Substitutions in a minibinder against an Actinomycetes DUF2630 family protein

The target is a DUF2630 family protein from Actinomycetes.

Target sequence: MYAGRRSDPGRHEHLTVLLDEVHSARARLESARHDKRLAEQQALRQALLDALDAYADALAAAGVPLPHRLRSEIDLYRGLRGRG

Starting binder sequence: PISPEGRREFERIKRKAEREQRRVIRDVERLRRRGVDPEEVRRRARRAADRHIERTIRDFYRLLRKSPEAKELTLGVMDDVFWVMPKEVNEPQ

This is the structural model for those sequences.
């Protein structure tokens, strides 16, 4: 499945950065729930979905299966994207 | 706004999910205290989290077929479910 343009250190670092972005986006959303601002929560939820999508795309490009937990999270937020 | 019936069902599902989540957390903490091998703790935590998430999402989808107005409340609960997981579930390795 490998096709020459792979730099193992760069790809690993890229995946790590994207996963950190997911964790950061999740933490921001949790923090905003205490502020009780609905519009901000919805924007942060969208940012979390965007981060999850970027990470999932990178995993797919690397040939790594997406963990079930992340698939469930993406499917939920994508299917239930709401406005308050 | 949500009908009283829809809100009652939402609250039932929310309380059930919160109890299950506390159970997952307590079970993982118990494994840690007993000195269970960290890889085994991770496997069990991930399996338990997967089952909990799947059941809770299924319950909420059933509610949303009848009460689509509960969508924002449902997302709020799931935000907490995903945030309040044992660290073993969130670790990449």
């Amino acid at each position: 499945m490998y096709a020459g343009r792979r730099s193992d250190p760069g790809r690993h670092e890229h995946l790590t950065v994207l996963l950190d972005e997911v964790h950061s986006a999740r933490a921001r959303l949790e923090s905003a729930r205490h502020d009780k601002r609905l519009a901000e929560q919805q924007a942060l939820r969208q940012a979390l979905l965007d981060a999850l999508d970027a990470y999932a795309d990178a995993l797919a490009a690397a040939g790594v299966p997406l963990p079930h937990r992340l698939r469930s999270e993406i499917d939920l937020y994508r299917g239930l994207r709401g406005r308050g | 706004p949500i009908s009283p019936e829809g809100r009652r069902e939402f609250e039932r599902i929310k309380r059930k999910a919160e109890r299950e989540q506390r159970r997952v957390i307590r079970d993982v903490e118990r494994l840690r205290r007993r000195g269970v091998d960290p890889e085994e703790v991770r496997r069990r935590a991930r399996r338990a989290a997967d089952r909990h998430i799947e059941r809770t999402i299924r319950d909420f989808y059933r509610l949303l077929r009848k009460s689509p107005e509960a969508k924002e409340l449902t997302l709020g609960v799931m935000d907490d479910v995903f945030w309040v997981m044992p660290k073993e579930v969130n670790e990449p390795q």

All structures are predicted, and effects on binding are computed from their interfaces rather than measured.

The first mutant, L75I, ranks far worse than the starting design. Leu75, on binder helix 3, lies against target Arg45, Tyr77 and Leu80, whereas the isoleucine version cannot be placed on the target with confidence. Isoleucine is as large as leucine but branches next to the backbone, which suggests that shape matters here. The starting sequence remains the working design.

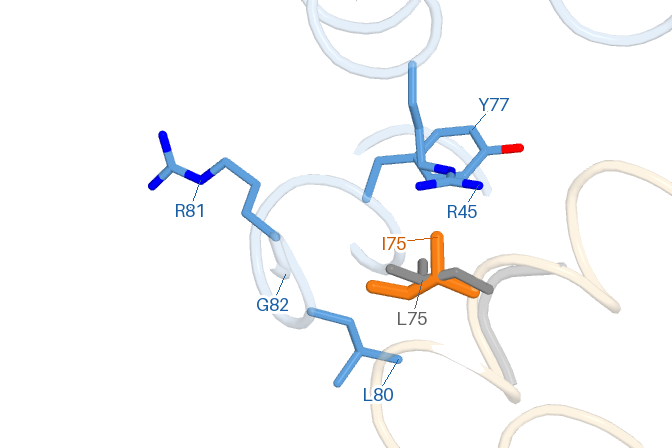
L75I overlaid on the earlier pose near target Arg45, Tyr77 and Leu80, with the old side chain gray, the new one orange and target residues blue. Only one of the repeated predictions is pictured each time, with dashes for its possible hydrogen bonds; the text goes by what most predictions agree on, which may be fewer bonds.

K71G comes out far behind in the prediction. Binder Lys71, a turn earlier on the same helix, rests against target Leu80, and with glycine no reliable complex is obtained. The substitution removes both a long side chain and a positive charge, and may also loosen the helix; any of these could contribute.

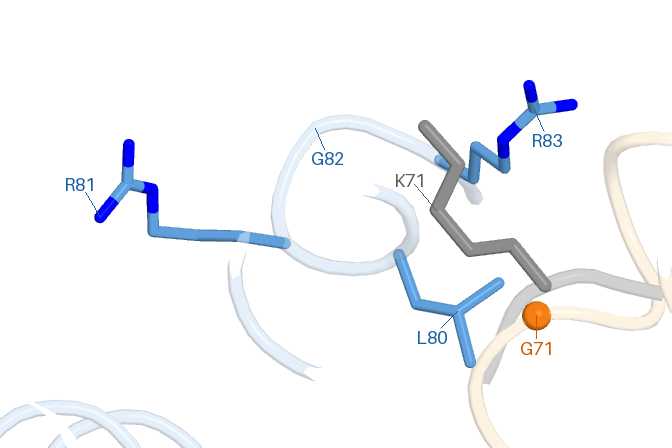
K71G beside target Leu80, Arg81, Gly82 and Arg83.

With W83F, the binder ranks worse than the working design. Its Trp83, further along helix 3, covers target Arg26, Ala27 and Glu30, while the mutant's placement is uncertain. The smaller phenyl ring probably covers less of this stretch of target helix than the broad indole does.

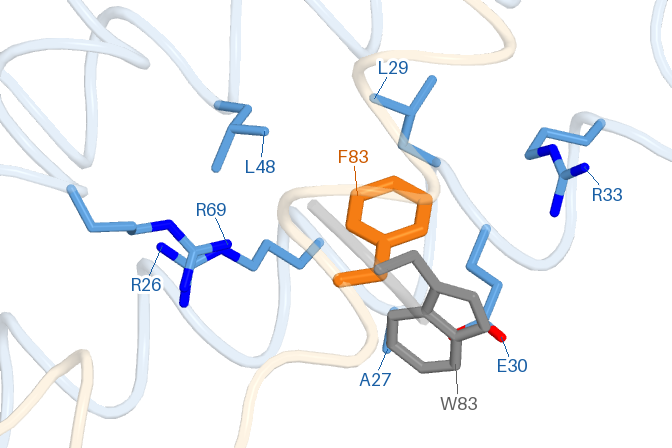
W83F with target Arg26, Ala27, Glu30 and their neighbors.

The D79F mutant ranks far worse. Asp79 on binder helix 3 forms salt bridges with target Arg33 and Arg45, hydrogen-bonds to Tyr77 and touches Leu29. Phenylalanine can make none of those polar interactions, a likely reason why the prediction finds no convincing way for the mutant to dock.

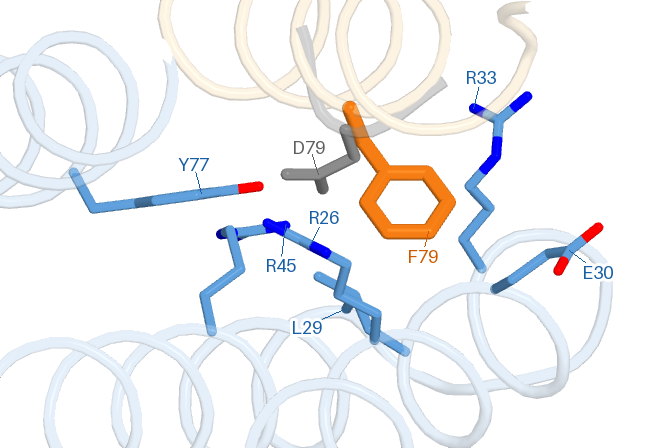
D79F among target Leu29, Arg33, Arg45 and Tyr77.

T74I falls far behind the working design in the prediction. Thr74, also on binder helix 3, only grazes target Leu80, yet isoleucine leaves the complex poorly defined. So marginal a contact does not explain the size of the loss.

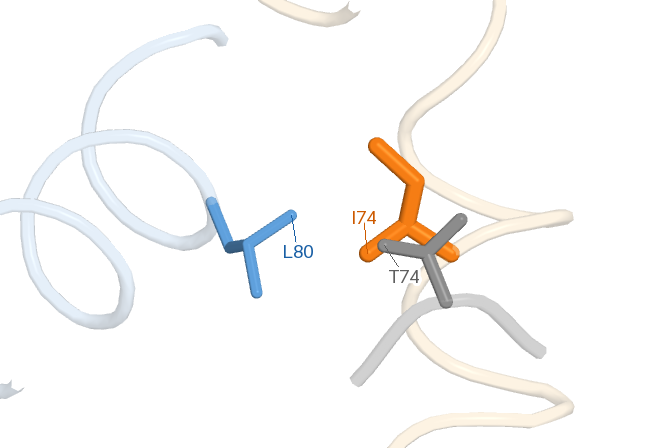
T74I next to target Leu80.

The substitution D79I ranks far worse. It removes the carboxylate through which the binder engages target Arg33, Arg45 and Tyr77, and no dependable arrangement takes its place. Since an aromatic and an aliphatic replacement fare alike, this site appears to need charge and hydrogen bonding more than added hydrophobic surface.

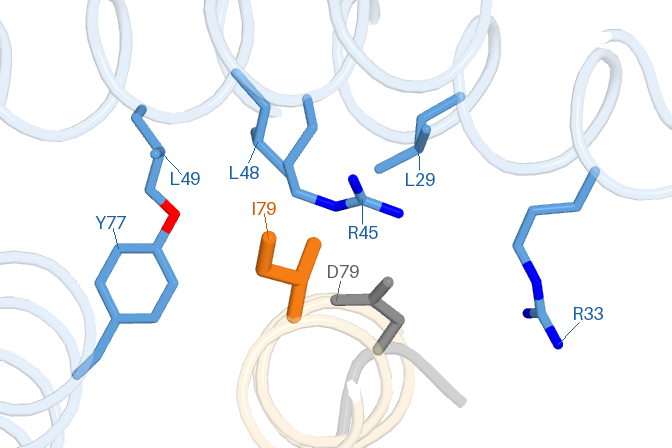
D79I with target Leu29, Arg33, Arg45 and Tyr77.

F82W puts the binder far behind in the prediction. Phe82 of helix 3 nestles against target Glu73, Leu76 and Tyr77 and makes a backbone hydrogen bond to Arg69. The tryptophan mutant has no trustworthy binding mode, perhaps because the larger ring does not fit the space that phenylalanine fills.

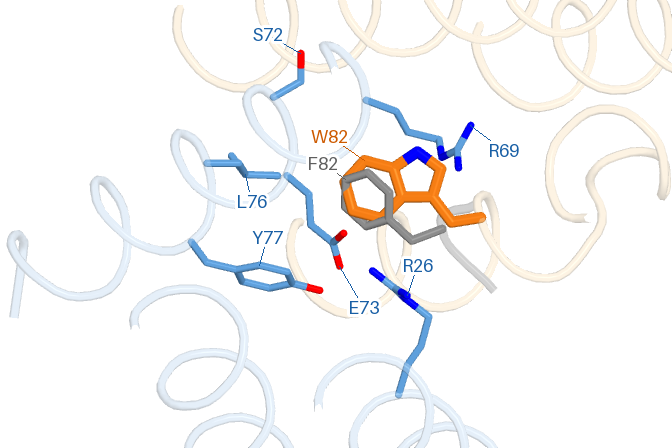
F82W near target Arg69, Glu73, Leu76 and Tyr77.

The mutant carrying M78R ranks far worse. Met78 on binder helix 3 makes a nonpolar contact with target Leu76, and with arginine the partners are no longer confidently positioned. Holding a charged group against a leucine, away from water, would be expected to be costly. The working design is still the starting sequence.

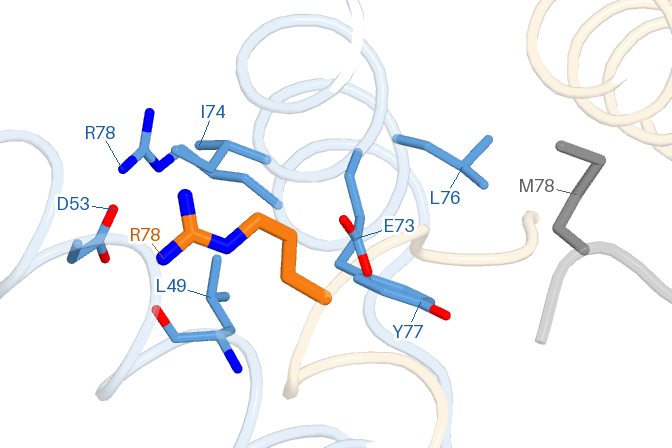
M78R superimposed on the earlier pose, with target Glu73, Leu76 and Tyr77.

E54D comes out far ahead in the prediction. Glu54, on binder helix 2, has no consistent contact with the target, whereas Asp54 sits against target His68 and hydrogen-bonds to it. The charge is unchanged, so the gain probably reflects geometry: a side chain shorter by one methylene is less mobile and seems to hold its carboxylate at a suitable distance from the histidine. This mutant becomes the working design.

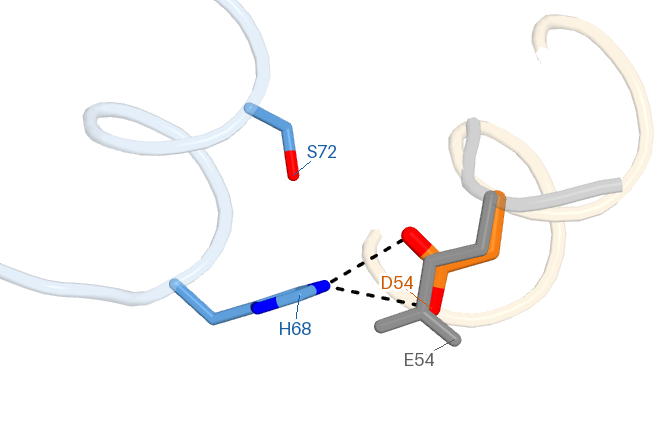
E54D facing target His68 and Ser72.

Adding D80R gives a mutant that ranks better. Asp80 on binder helix 3 forms a salt bridge with target Arg33 but lies close to the like charge of Glu30. Arg80 reverses the arrangement, pairing with Glu30 and lying against both target residues, now with Arg33 as the like charge. Elsewhere, binder Lys71 loses a contact with target Gly84. Either residue meets both attraction and repulsion at position 80, so the advantage may come from arginine's reach and added packing. D80R is carried forward with E54D.

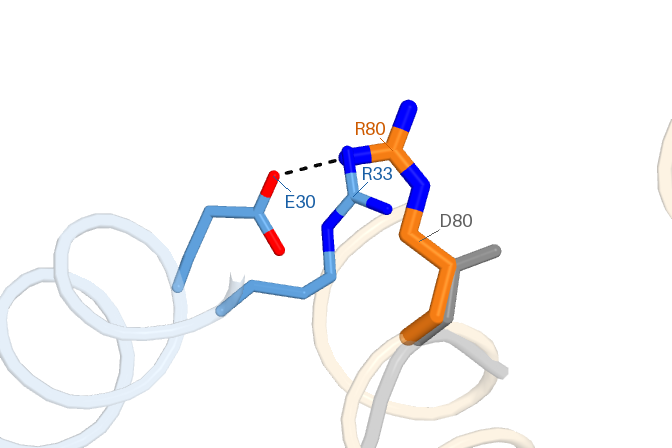
D80R alongside target Glu30 and Arg33.

K71M ranks far worse than this working design. Binder Met71 touches target Leu80 as lysine does, but binder Leu64 loses its own contact with that leucine. Taken with the glycine mutant, this implies that merely touching Leu80 is insufficient. The lysine's charged tip may matter, although no polar partner is evident among its contacts.

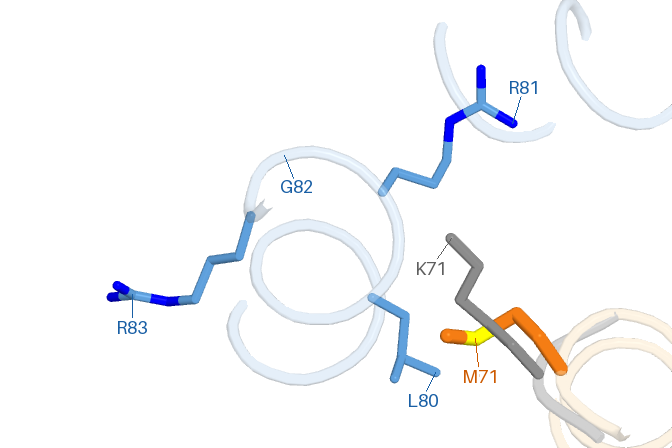
K71M near target Leu80, Arg81, Gly82 and Arg83.

The prediction places L75Q far behind. Binder Leu75 fits against target Arg45, Tyr77 and Leu80, and the glutamine version yields no credible complex. A polar amide is presumably ill suited to a surface formed by an aromatic ring, a leucine and the stem of an arginine.

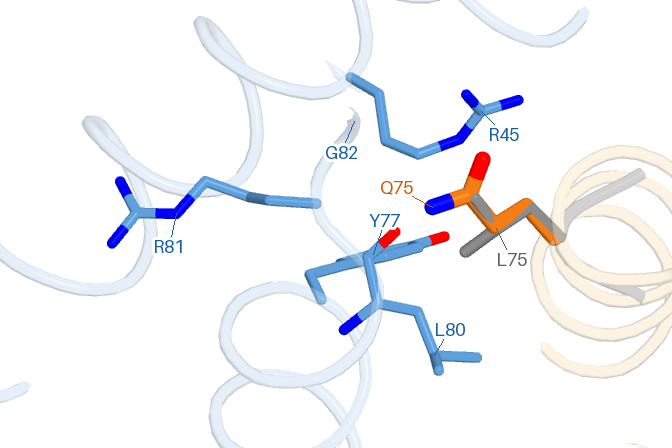
L75Q laid over the earlier pose, with target Arg45, Tyr77 and Leu80.

D54Y ranks far worse. The hydrogen bond and packing between binder Asp54 and target His68 disappear, and Tyr54 finds no lasting partner. Binder Asp50 also loses His68, while binder Ile57 gains a contact with target Ser72 that evidently does not compensate. As with glutamate, a longer side chain seems unable to engage the histidine from this position.

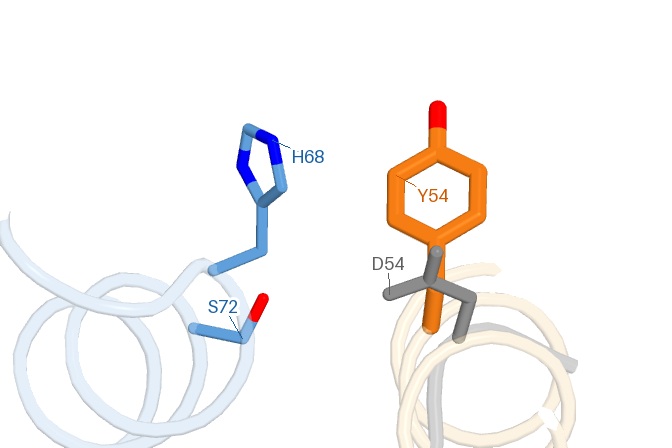
D54Y with target His68 and Ser72.

The D50H mutant comes out far behind in the prediction. Asp50, a turn before Asp54 on binder helix 2, also leans on target His68, and its replacement leaves the docking uncertain. The target histidine may favor small acidic neighbors, though this substitution cannot separate lost charge from added bulk.

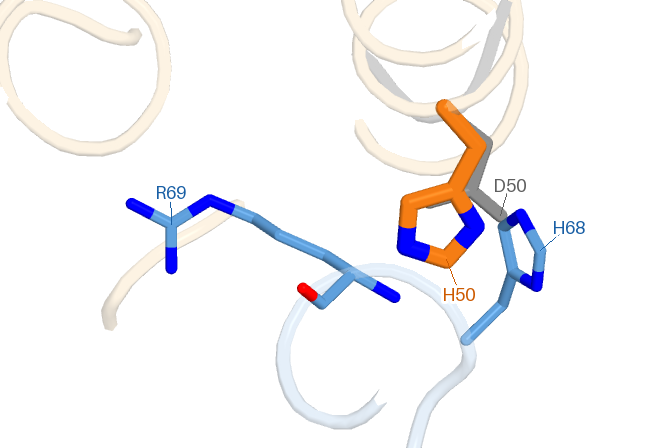
D50H overlaid on the earlier pose beside target His68 and Arg69.

L75I, now made in the presence of E54D and D80R, ranks far worse than the working design. Here the complex can be modelled, and Ile75 keeps target Arg45 and Leu80 but no longer reaches Tyr77. Binder Tyr61 moves from target Leu80 to Leu76, binder Leu64 loses Leu80, and binder Glu72 loses target Leu38. Moving a single branch point thus appears to disturb packing across both contacting helices.

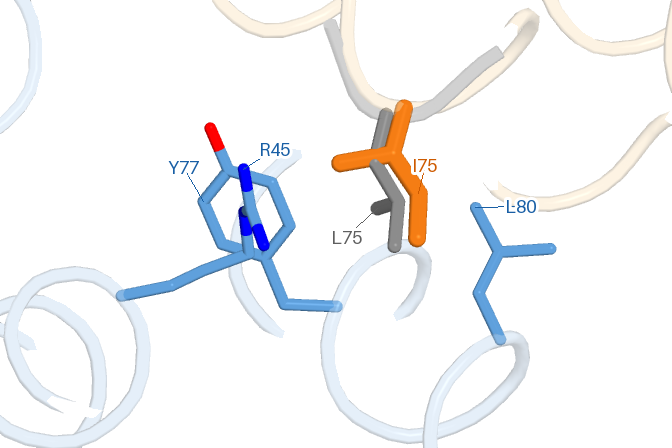
L75I against target Arg45, Tyr77 and Leu80.

With P86D, the binder comes out ahead in the prediction. Pro86, late in helix 3, makes no persistent target contact, whereas Asp86 lies against target Arg26 and forms salt bridges with it and with Arg69. Binder Ile57 also gains target Ser72, binder Tyr61 trades target Leu80 for Leu76, and binder Pro92 loses target Leu19. The new charge pairing is the likeliest cause, although removing a proline from a helix may help too. The substitution is kept in the working design.

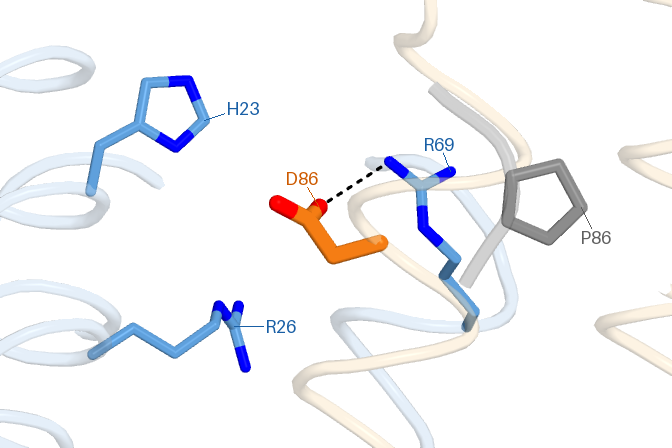
P86D, with the old binder laid onto the new pose, near target His23, Arg26 and Arg69.

F82R ranks far worse. The ring of binder Phe82 contacts target Glu73, Leu76 and Tyr77, and the arginine mutant cannot be reliably docked. Arginine might in principle pair with the glutamate, but this result and that of F82W suggest a site suited to a nonpolar ring of phenylalanine's size.

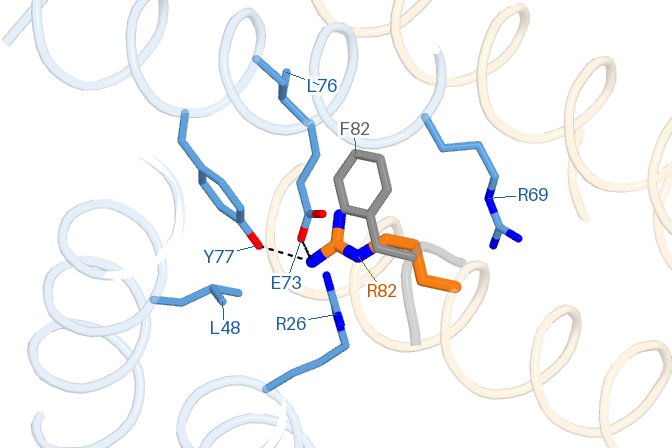
F82R among target Arg69, Glu73, Leu76 and Tyr77.

The best design of the series combines E54D, D80R and P86D. It ranks far better than the starting design, and its interface is predicted with confidence.

Final binder sequence: PISPEGRREFERIKRKAEREQRRVIRDVERLRRRGVDPEEVRRRARRAADRHIDRTIRDFYRLLRKSPEAKELTLGVMDRVFWVMDKEVNEPQ

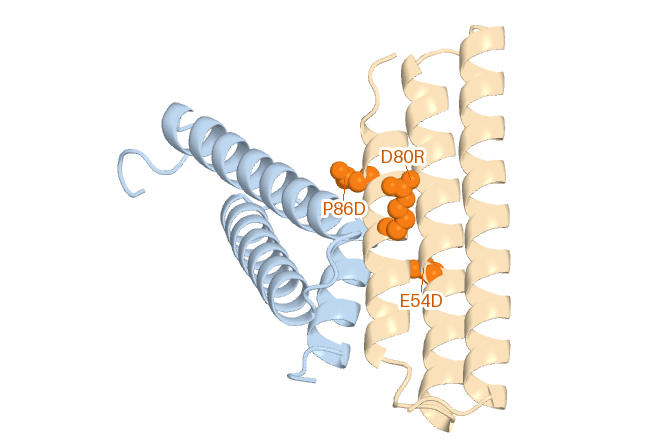
The whole final complex, with the target pale blue, the binder pale orange and the side chains from E54D, D80R and P86D as orange spheres.

The predictions favor a binder that lays closely fitted nonpolar side chains over target Leu76, Tyr77 and Leu80. Binder Leu75, Met78 and Phe82 supply these from helix 3, joined by Ile57, Tyr61 and Leu64 from helix 2, which are not varied here. Binder Trp83 extends the interface over target Arg26, Ala27 and Glu30, where the larger ring is preferred. Lys71 and Thr74 of the binder are also best retained, for reasons the contacts leave unclear.

Around this core, the predictions favor charged side chains matched to their partners in length as well as chemistry. They prefer aspartate at binder positions 50 and 54 beside target His68, at 79 for target Arg45 and Tyr77, and at 86 for target Arg26 and Arg69, together with arginine at 80 for target Glu30. The gains arise where the original residue lacks a steady contact or sits near a like charge. The changes to avoid, in these predictions, are polar or charged groups in the nonpolar core, altered branching at binder position 75, a larger ring at 82, and rings or hydrophobic side chains in place of the aspartates at 50, 54 and 79.